Designing a minibinder against the autoproteolytic subunit of DNA polymerase V

The surface covered by this binder consisted mostly of beta strands and adjoining loops, with a short stretch of helix. It belonged to the autoproteolytic subunit of DNA polymerase V, an error-prone bacterial enzyme that copies past DNA damage.

Target sequence: MSAAVIELARTSLSRAPKRDLLPSDPWAHPPAPASGWPLLATPVPAGFPSPADDEVEQRLSLDEHLIRNAAATFLVRVQGDSMTAAGIHDGDLLVVDRSAPPTDGSIVVAVIDGAFALKQIRRDARGRLALAAADADASPIPLSDPELSLWGVARWAIHRLWPERRAA

Starting minibinder, 86 residues: GLSYDERKFLQLVRAALKSTNLKISDEEKEKITDELMKKFRAYKKKHPELDSFTAINKGMEMTKKYLEKYAKKHGQGKDKTYIYLQ

Computed backbone of the complex, before any changes:
């Protein structure tokens, strides 16, 4: 049984530093730049910079890039591996948007057995959008089912590739 | 009886409280749920023209803000607040 973790009360990164060691910590990250982080438009040749290429850099705010509607957005943490076929892995951070319309293939958060669960929408035999039932013998649950509660659509999965020491 | 919007909102609030990493007793979860339902009903009274989708989204925004304040009030706001998905 897998579960995802939802991060509530998020605004911007680094609003409230939690560590006394931040000023002297050689691994501490600086606050995000006001204009965002550089997103390189093209690679530069090895061995020397090309002055002409640096004028096409785009700057990217991760909050603005990932979050379309802040009031409707929750960050959630995936626990377990039930959705690995969809590219979602244990420990991933999902950006879930309650204002996004669900469509065929969408990854959604729904209430199943009184708790949030991660499911994929697929068309059923009648062409209606439905969630796969948890029981193999049960029919898919149409999105029109009055007992189904969708919480939101996952827009992004953020998968950490560089290992980090887990907090105890 | 609960209206359609109230029933859906209630389900979502209960799922959020069941899935959160916040340390909240079952008794206090009931109190929080009652307060959020009162706020939701008051909001719907002020905005009878809203469709279900919009109304419930506003209710969940209220829930998000409520839990953020709860975490700060009870000393839990220094760590990230999480809700677990299954």
């Amino acid at each position: 049984m897998s579960a995802a973790v939802i991060e509530l009360a998020r605004t911007s990164l680094s609003r409230a530093p939690k560590r006394d060691l931040l000023p002297s910590d050689p691994w501490a990250h600086p606050p995000a730049p006001a204009s965002g982080w550089p997103l390189l438009a093209t690679p530069v040749p090895a061995g020397f910079p090309s002055p002409a290429d640096d004028e096409v850099e785009q700057r990217l705010s991760l909050d603005e890039h990932l979050i379309r509607n802040a009031a409707a957005t929750f960050l959630v943490r995936v626990q377990g591996d039930s959705m690995t076929a969809a590219g979602i892995h244990d420990g991933d951070l999902l950006v879930v948007d309650r204002s996004a319309p669900p469509t065929d293939g969408s990854i959604v958060v729904a209430v199943i057995d009184g708790a949030f669960a991660l499911k994929q929408i697929r068309r059923d035999a009648r062409g209606r959008l439905a969630l796969a039932a948890a029981d193999a013998d049960a029919s898919p649950i149409p999105l029109s089912d009055p007992e189904l509660s969708l919480w939101g659509v996952a827009r992004w999965a953020i998968h950490r590739l560089w290992p980090e020491r887990r907090a105890a | 009886g609960l209206s359609y919007d109230e029933r859906k909102f209630l389900q979502l609030v209960r799922a959020a409280l069941k899935s959160t990493n916040l340390k909240i007793s079952d008794e206090e979860k009931e109190k929080i749920t009652d307060e959020l339902m009162k706020k939701f009903r008051a909001y719907k009274k002020k905005h009878p023209e809203l469709d279900s989708f919009t109304a419930i989204n506003k209710g969940m925004e209220m829930t998000k803000k409520y839990l953020e304040k709860y975490a700060k009030k009870h000393g839990q706001g220094k760590d990230k607040t999480y809700i677990y998905l299954q």

The binder met the target through its first and third helices and a short C-terminal strand with flanking loops. All structures and outcomes here came from computational predictions of the interface, not from measurements. Each step was compared with the best design so far, called the reference, and its substitutions were carried forward only if they improved on it.

Step 1, T81V in the loop before the binder's strand, gave a poorer predicted binder. Threonine had made no lasting contact, and valine only grazed target Leu75. The binder shifted, and its Lys18 lost a hydrogen bond to the backbone of target Asp113, so the cost may have arisen away from the substitution.

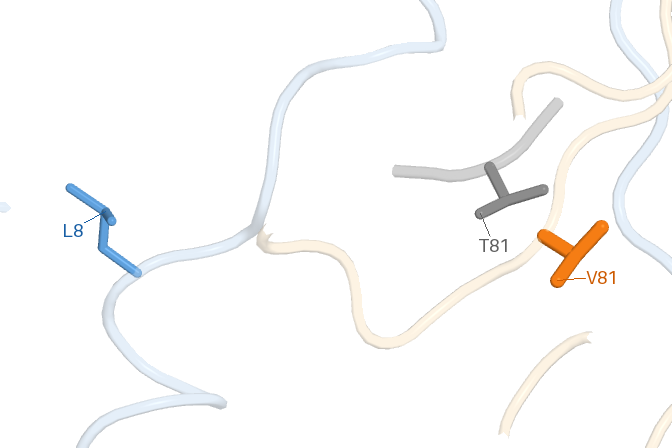
T81V and target Leu8, with the old side chain gray, the new one orange and target residues blue. Only one of the repeated predictions is pictured each time, with dashes for its possible hydrogen bonds; the description keeps to bonds found in a majority of the models.

Step 2 combined R7M and L12I in the first helix, and computed binding fell sharply. Binder Arg7 had lacked a steady partner, while Leu12 had rested against target Trp151. The variant could not be placed reliably, leaving no contacts to show which substitution was responsible.

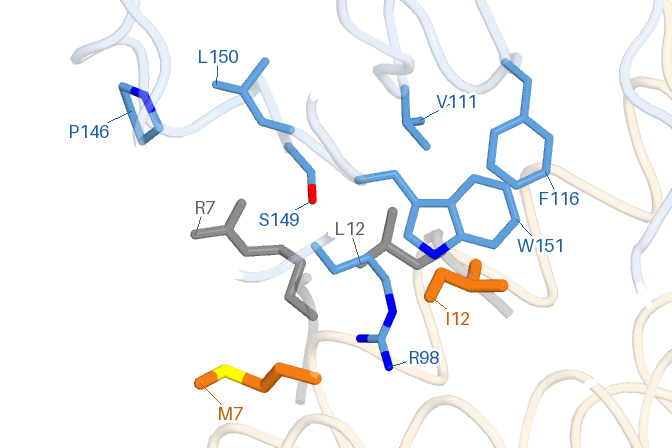
R7M and L12I, with target Phe116, Ser149 and Trp151.

Step 3 made L12K alone and produced a far poorer predicted binder. Again no dependable binding arrangement emerged. Leucine had offered target Trp151 a nonpolar surface, and burying a charged lysine there was probably costly.

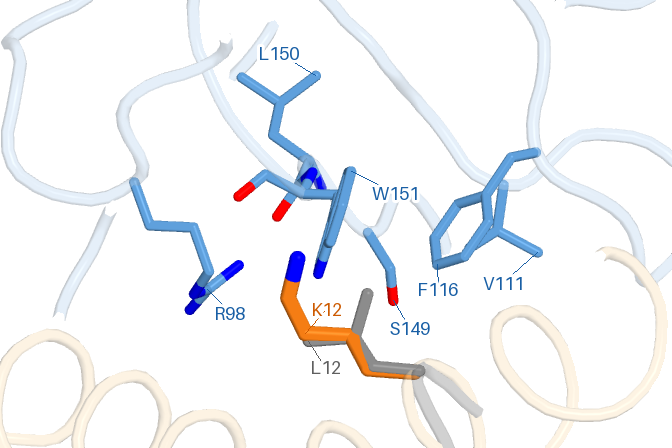
L12K overlaid on the earlier pose, with target Val111, Phe116 and Trp151.

In step 4, N57Q in the third helix and Y82V before the strand sent computed binding far down. Binder Asn57 had hydrogen-bonded to target Arg98, and binder Tyr82 had lain against target Arg77. Lengthening the amide or removing the ring could have disturbed these contacts, but the new pose was too uncertain to tell.

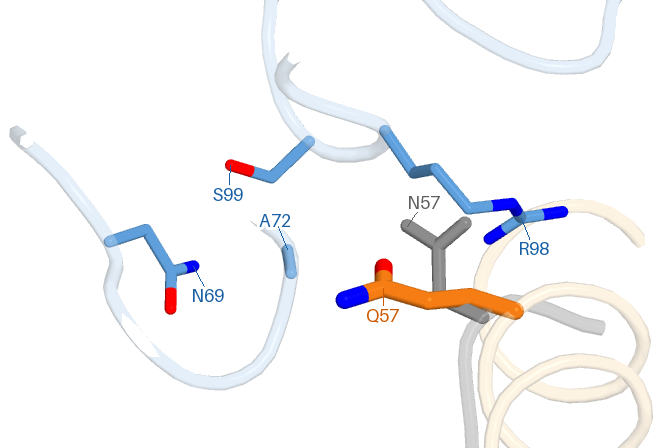
N57Q, with target Ala72, Arg98 and Ser99.

Step 5, L85V in the strand, gave a better predicted binder, which became the reference. Valine kept leucine's contacts with target Val76, Val109, Phe116 and Leu118 and added Val78. Its backbone also hydrogen-bonded to those of target Arg77 and Gln79. Smaller and beta-branched, valine suits strands, and it probably let this one settle against the target's.

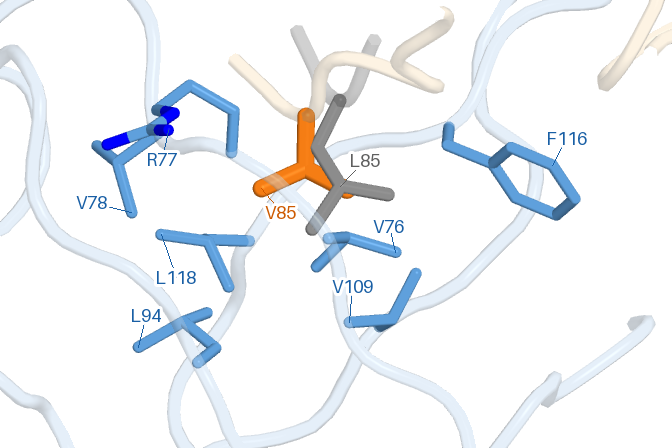
L85V, with target Val76, Val78, Val109, Phe116 and Leu118.

Step 6, Y84L in the strand, left computed binding about unchanged, and tyrosine stayed. Leucine touched target Arg77 and Gln79 just as tyrosine had, suggesting that the aromatic ring was dispensable.

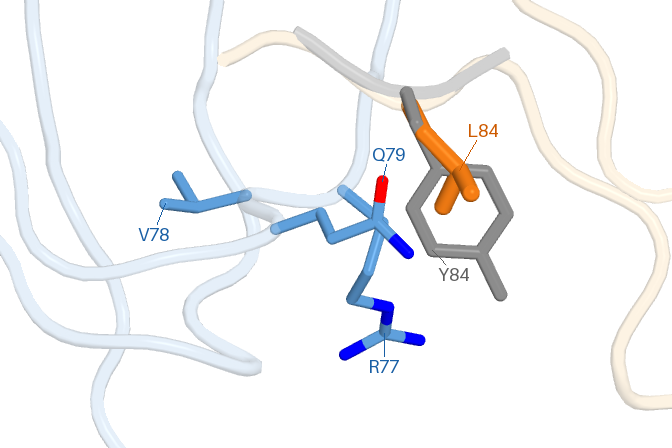
Y84L, with target Arg77, Val78 and Gln79.

Step 7 paired S19N in the first helix with the reversion V85L, yielding a much poorer predicted binder. Asparagine still touched target Phe116 but lost serine's hydrogen bond to its backbone. The pose shifted, and leucine held none of valine's contacts. That loss probably mattered, although leucine had reached the target in the starting design and could not be blamed alone.

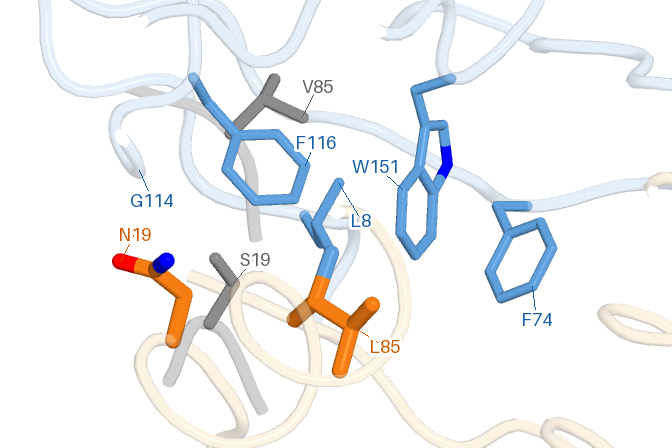
S19N and V85L, the old binder overlaid on the new pose, with target Phe74, Phe116 and Trp151.

With L12R in step 8, computed binding dropped steeply. Leucine had touched target Phe116 and Trp151. Arginine kept Trp151 and hydrogen-bonded to the backbone of target Leu150, but lost Phe116. As with lysine, a charge seemed ill suited to these aromatic surroundings, despite the new bond.

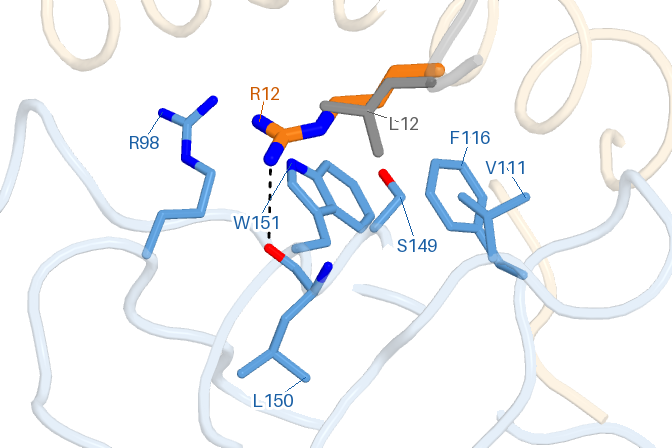
L12R, with target Phe116, Leu150 and Trp151.

Step 9 introduced Y82W and I83E where the strand began, and the result was a far poorer predicted binder. Binder Tyr82 had hydrogen-bonded to target Arg77, while binder Ile83 had paired with that arginine's backbone and touched target Val76 and Phe116. Glutamate plausibly suited these nonpolar neighbors badly, but no reliable pose was found, and tryptophan may have contributed.

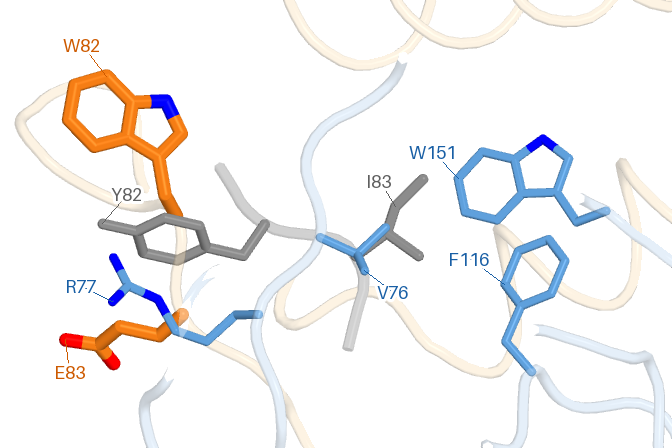
Y82W and I83E overlaid on the earlier pose, with target Val76, Arg77 and Phe116.

In step 10, I83L and V85N lowered computed binding greatly. Both original residues had paired with the target's backbone and touched its Val76 and Phe116, whereas the variant's placement was uncertain. Losing two strand-favoring side chains while bringing an amide to a hydrophobic patch was a likely explanation.

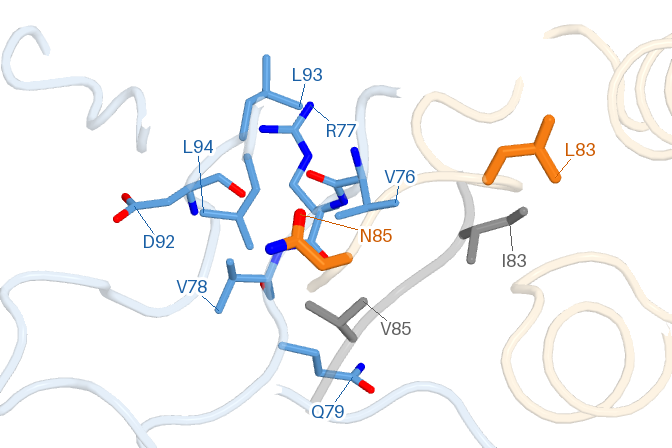
I83L and V85N overlaid on the earlier pose, with target Val76, Arg77, Val78 and Gln79.

Step 11 combined L12F with F53D in the third helix, and computed binding went up, making this the reference. Binder Phe12 kept leucine's partners, target Phe116 and Trp151, now meeting them with an aromatic ring. Binder Phe53 had leaned on target Arg98 and Ser99, whereas aspartate formed a salt bridge and a backbone hydrogen bond with Arg98 and touched target Ala71 and Ala72. Both changes made chemical sense, but they came together and the pose moved, so neither earned sole credit.

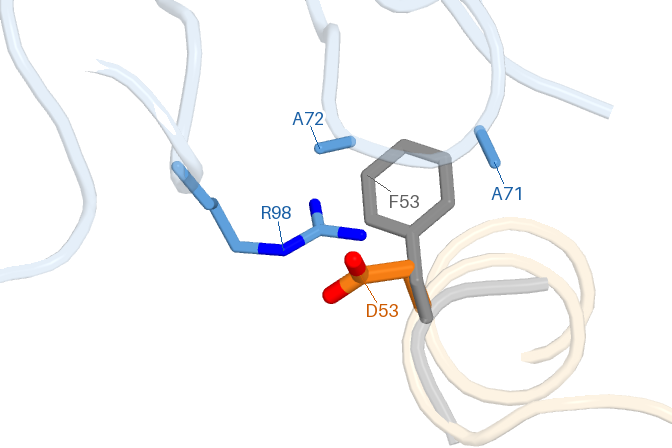
F53D, the old binder overlaid on the new pose, with target Ala71, Ala72 and Arg98.

Step 12, N57D with I83E, made a much poorer predicted binder. Binder Asn57 had hydrogen-bonded to target Arg98 and the backbones of Ala71 and Thr73. In a shifted pose, aspartate gained a salt bridge to Arg98 but lost those backbone bonds, perhaps because its side chain could not donate hydrogen bonds. Binder Glu83 gave up isoleucine's contact with target Phe116 and only brushed Arg77. An extra salt bridge thus did not guarantee a gain.

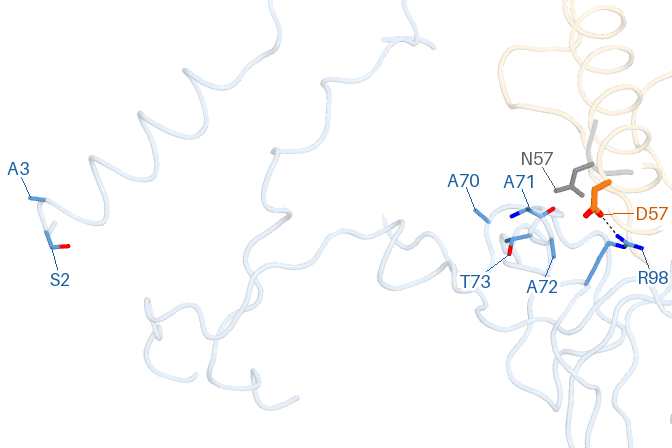
N57D, with target Ala71, Ala72, Thr73 and Arg98.

In step 13, M60V and K64M in the third helix raised computed binding, and both entered the reference. Valine retained methionine's contacts with target Phe74 and Trp151. Binder Lys64 had touched target Val5, whereas Met64 lay against target Phe74, which binder Phe12 also reached as the pose shifted. Fuller nonpolar cover of that ring may explain the pair's gain.

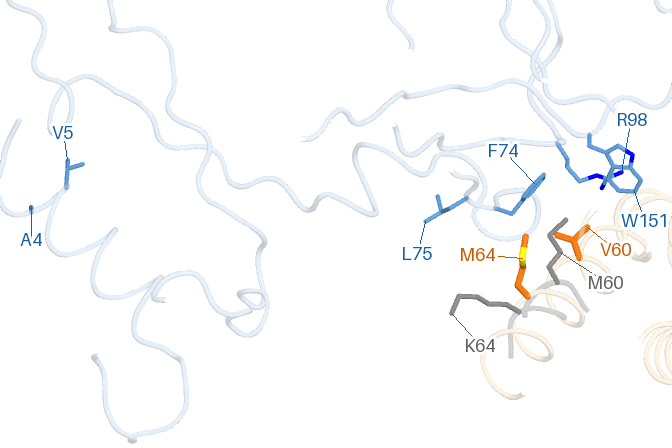
M60V and K64M, with target Val5, Phe74 and Trp151.

Step 14, Y84Q, was neither a clearly better nor a poorer predicted binder, and the reference stood. Glutamine only skimmed tyrosine's partners, target Arg77 and Gln79, while binder Thr81 gained a hydrogen bond to Arg77, possibly compensating.

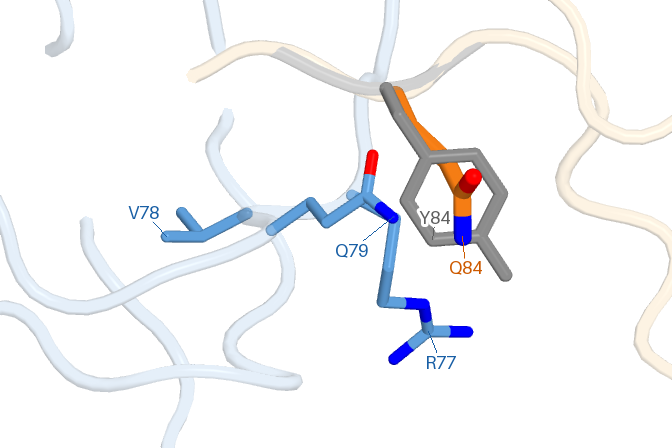
Y84Q, with target Arg77, Val78 and Gln79.

Step 15 joined S19Q with V85G, and computed binding went down. Binder Ser19 had scarcely reached target Ala115 and Phe116, whereas glutamine contacted both and hydrogen-bonded to the latter's backbone. Glycine kept valine's backbone pairing but lost all its hydrophobic contacts, which probably outweighed anything glutamine added.

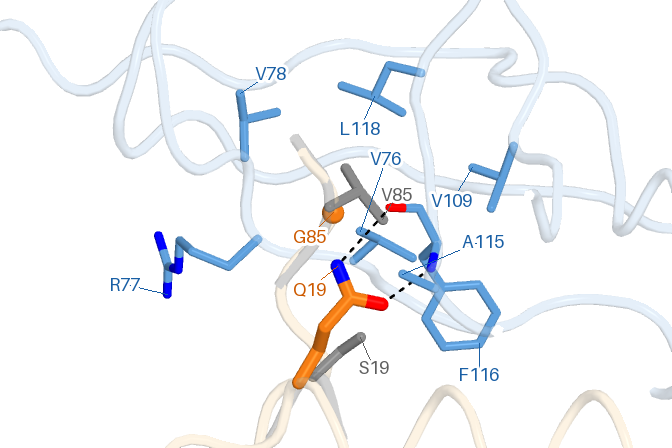
S19Q and V85G, with target Val76, Val78, Ala115, Phe116 and Leu118.

The best design was therefore that of step 13. Carrying L12F, F53D, M60V, K64M and L85V, it was a far better predicted binder than the start.

Final sequence: GLSYDERKFLQFVRAALKSTNLKISDEEKEKITDELMKKFRAYKKKHPELDSDTAINKGVEMTMKYLEKYAKKHGQGKDKTYIYVQ

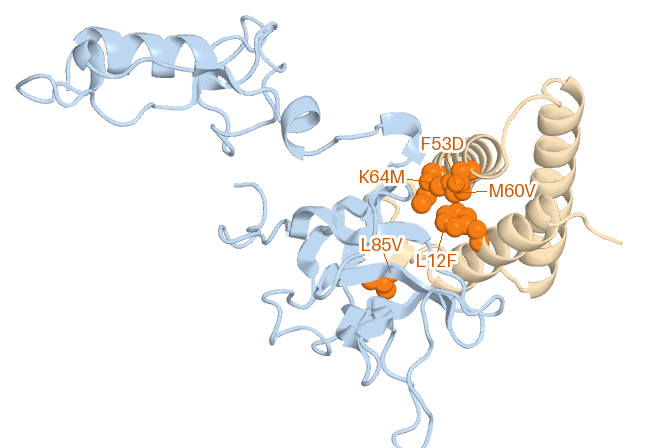
The whole final complex, with the target pale blue, the binder pale orange and side chains differing from the start as orange spheres.

Against this target, the predictions favored a binder strand paired with the backbone of target Arg77 and Gln79, with beta-branched hydrophobic residues at binder positions 83 and 85 facing target Val76 and Phe116. Valine at 85 was the only improvement isolated by a single substitution. Binder position 84 tolerated leucine or glutamine, while Tyr82 stayed beside target Arg77.

On the binder's helices, the predictions favored leucine or phenylalanine at 12, against target Phe116 and Trp151, and nonpolar residues at 60 and 64, over target Phe74. Aspartate at binder position 53 and asparagine at 57 engaged target Arg98. The clearest thing to avoid was a positive charge at binder position 12. Glutamate at 83, asparagine or glycine at 85, isoleucine at 12 and replacements of Asn57 or Tyr82 also accompanied poorer predicted binding, though each was seen only alongside another substitution.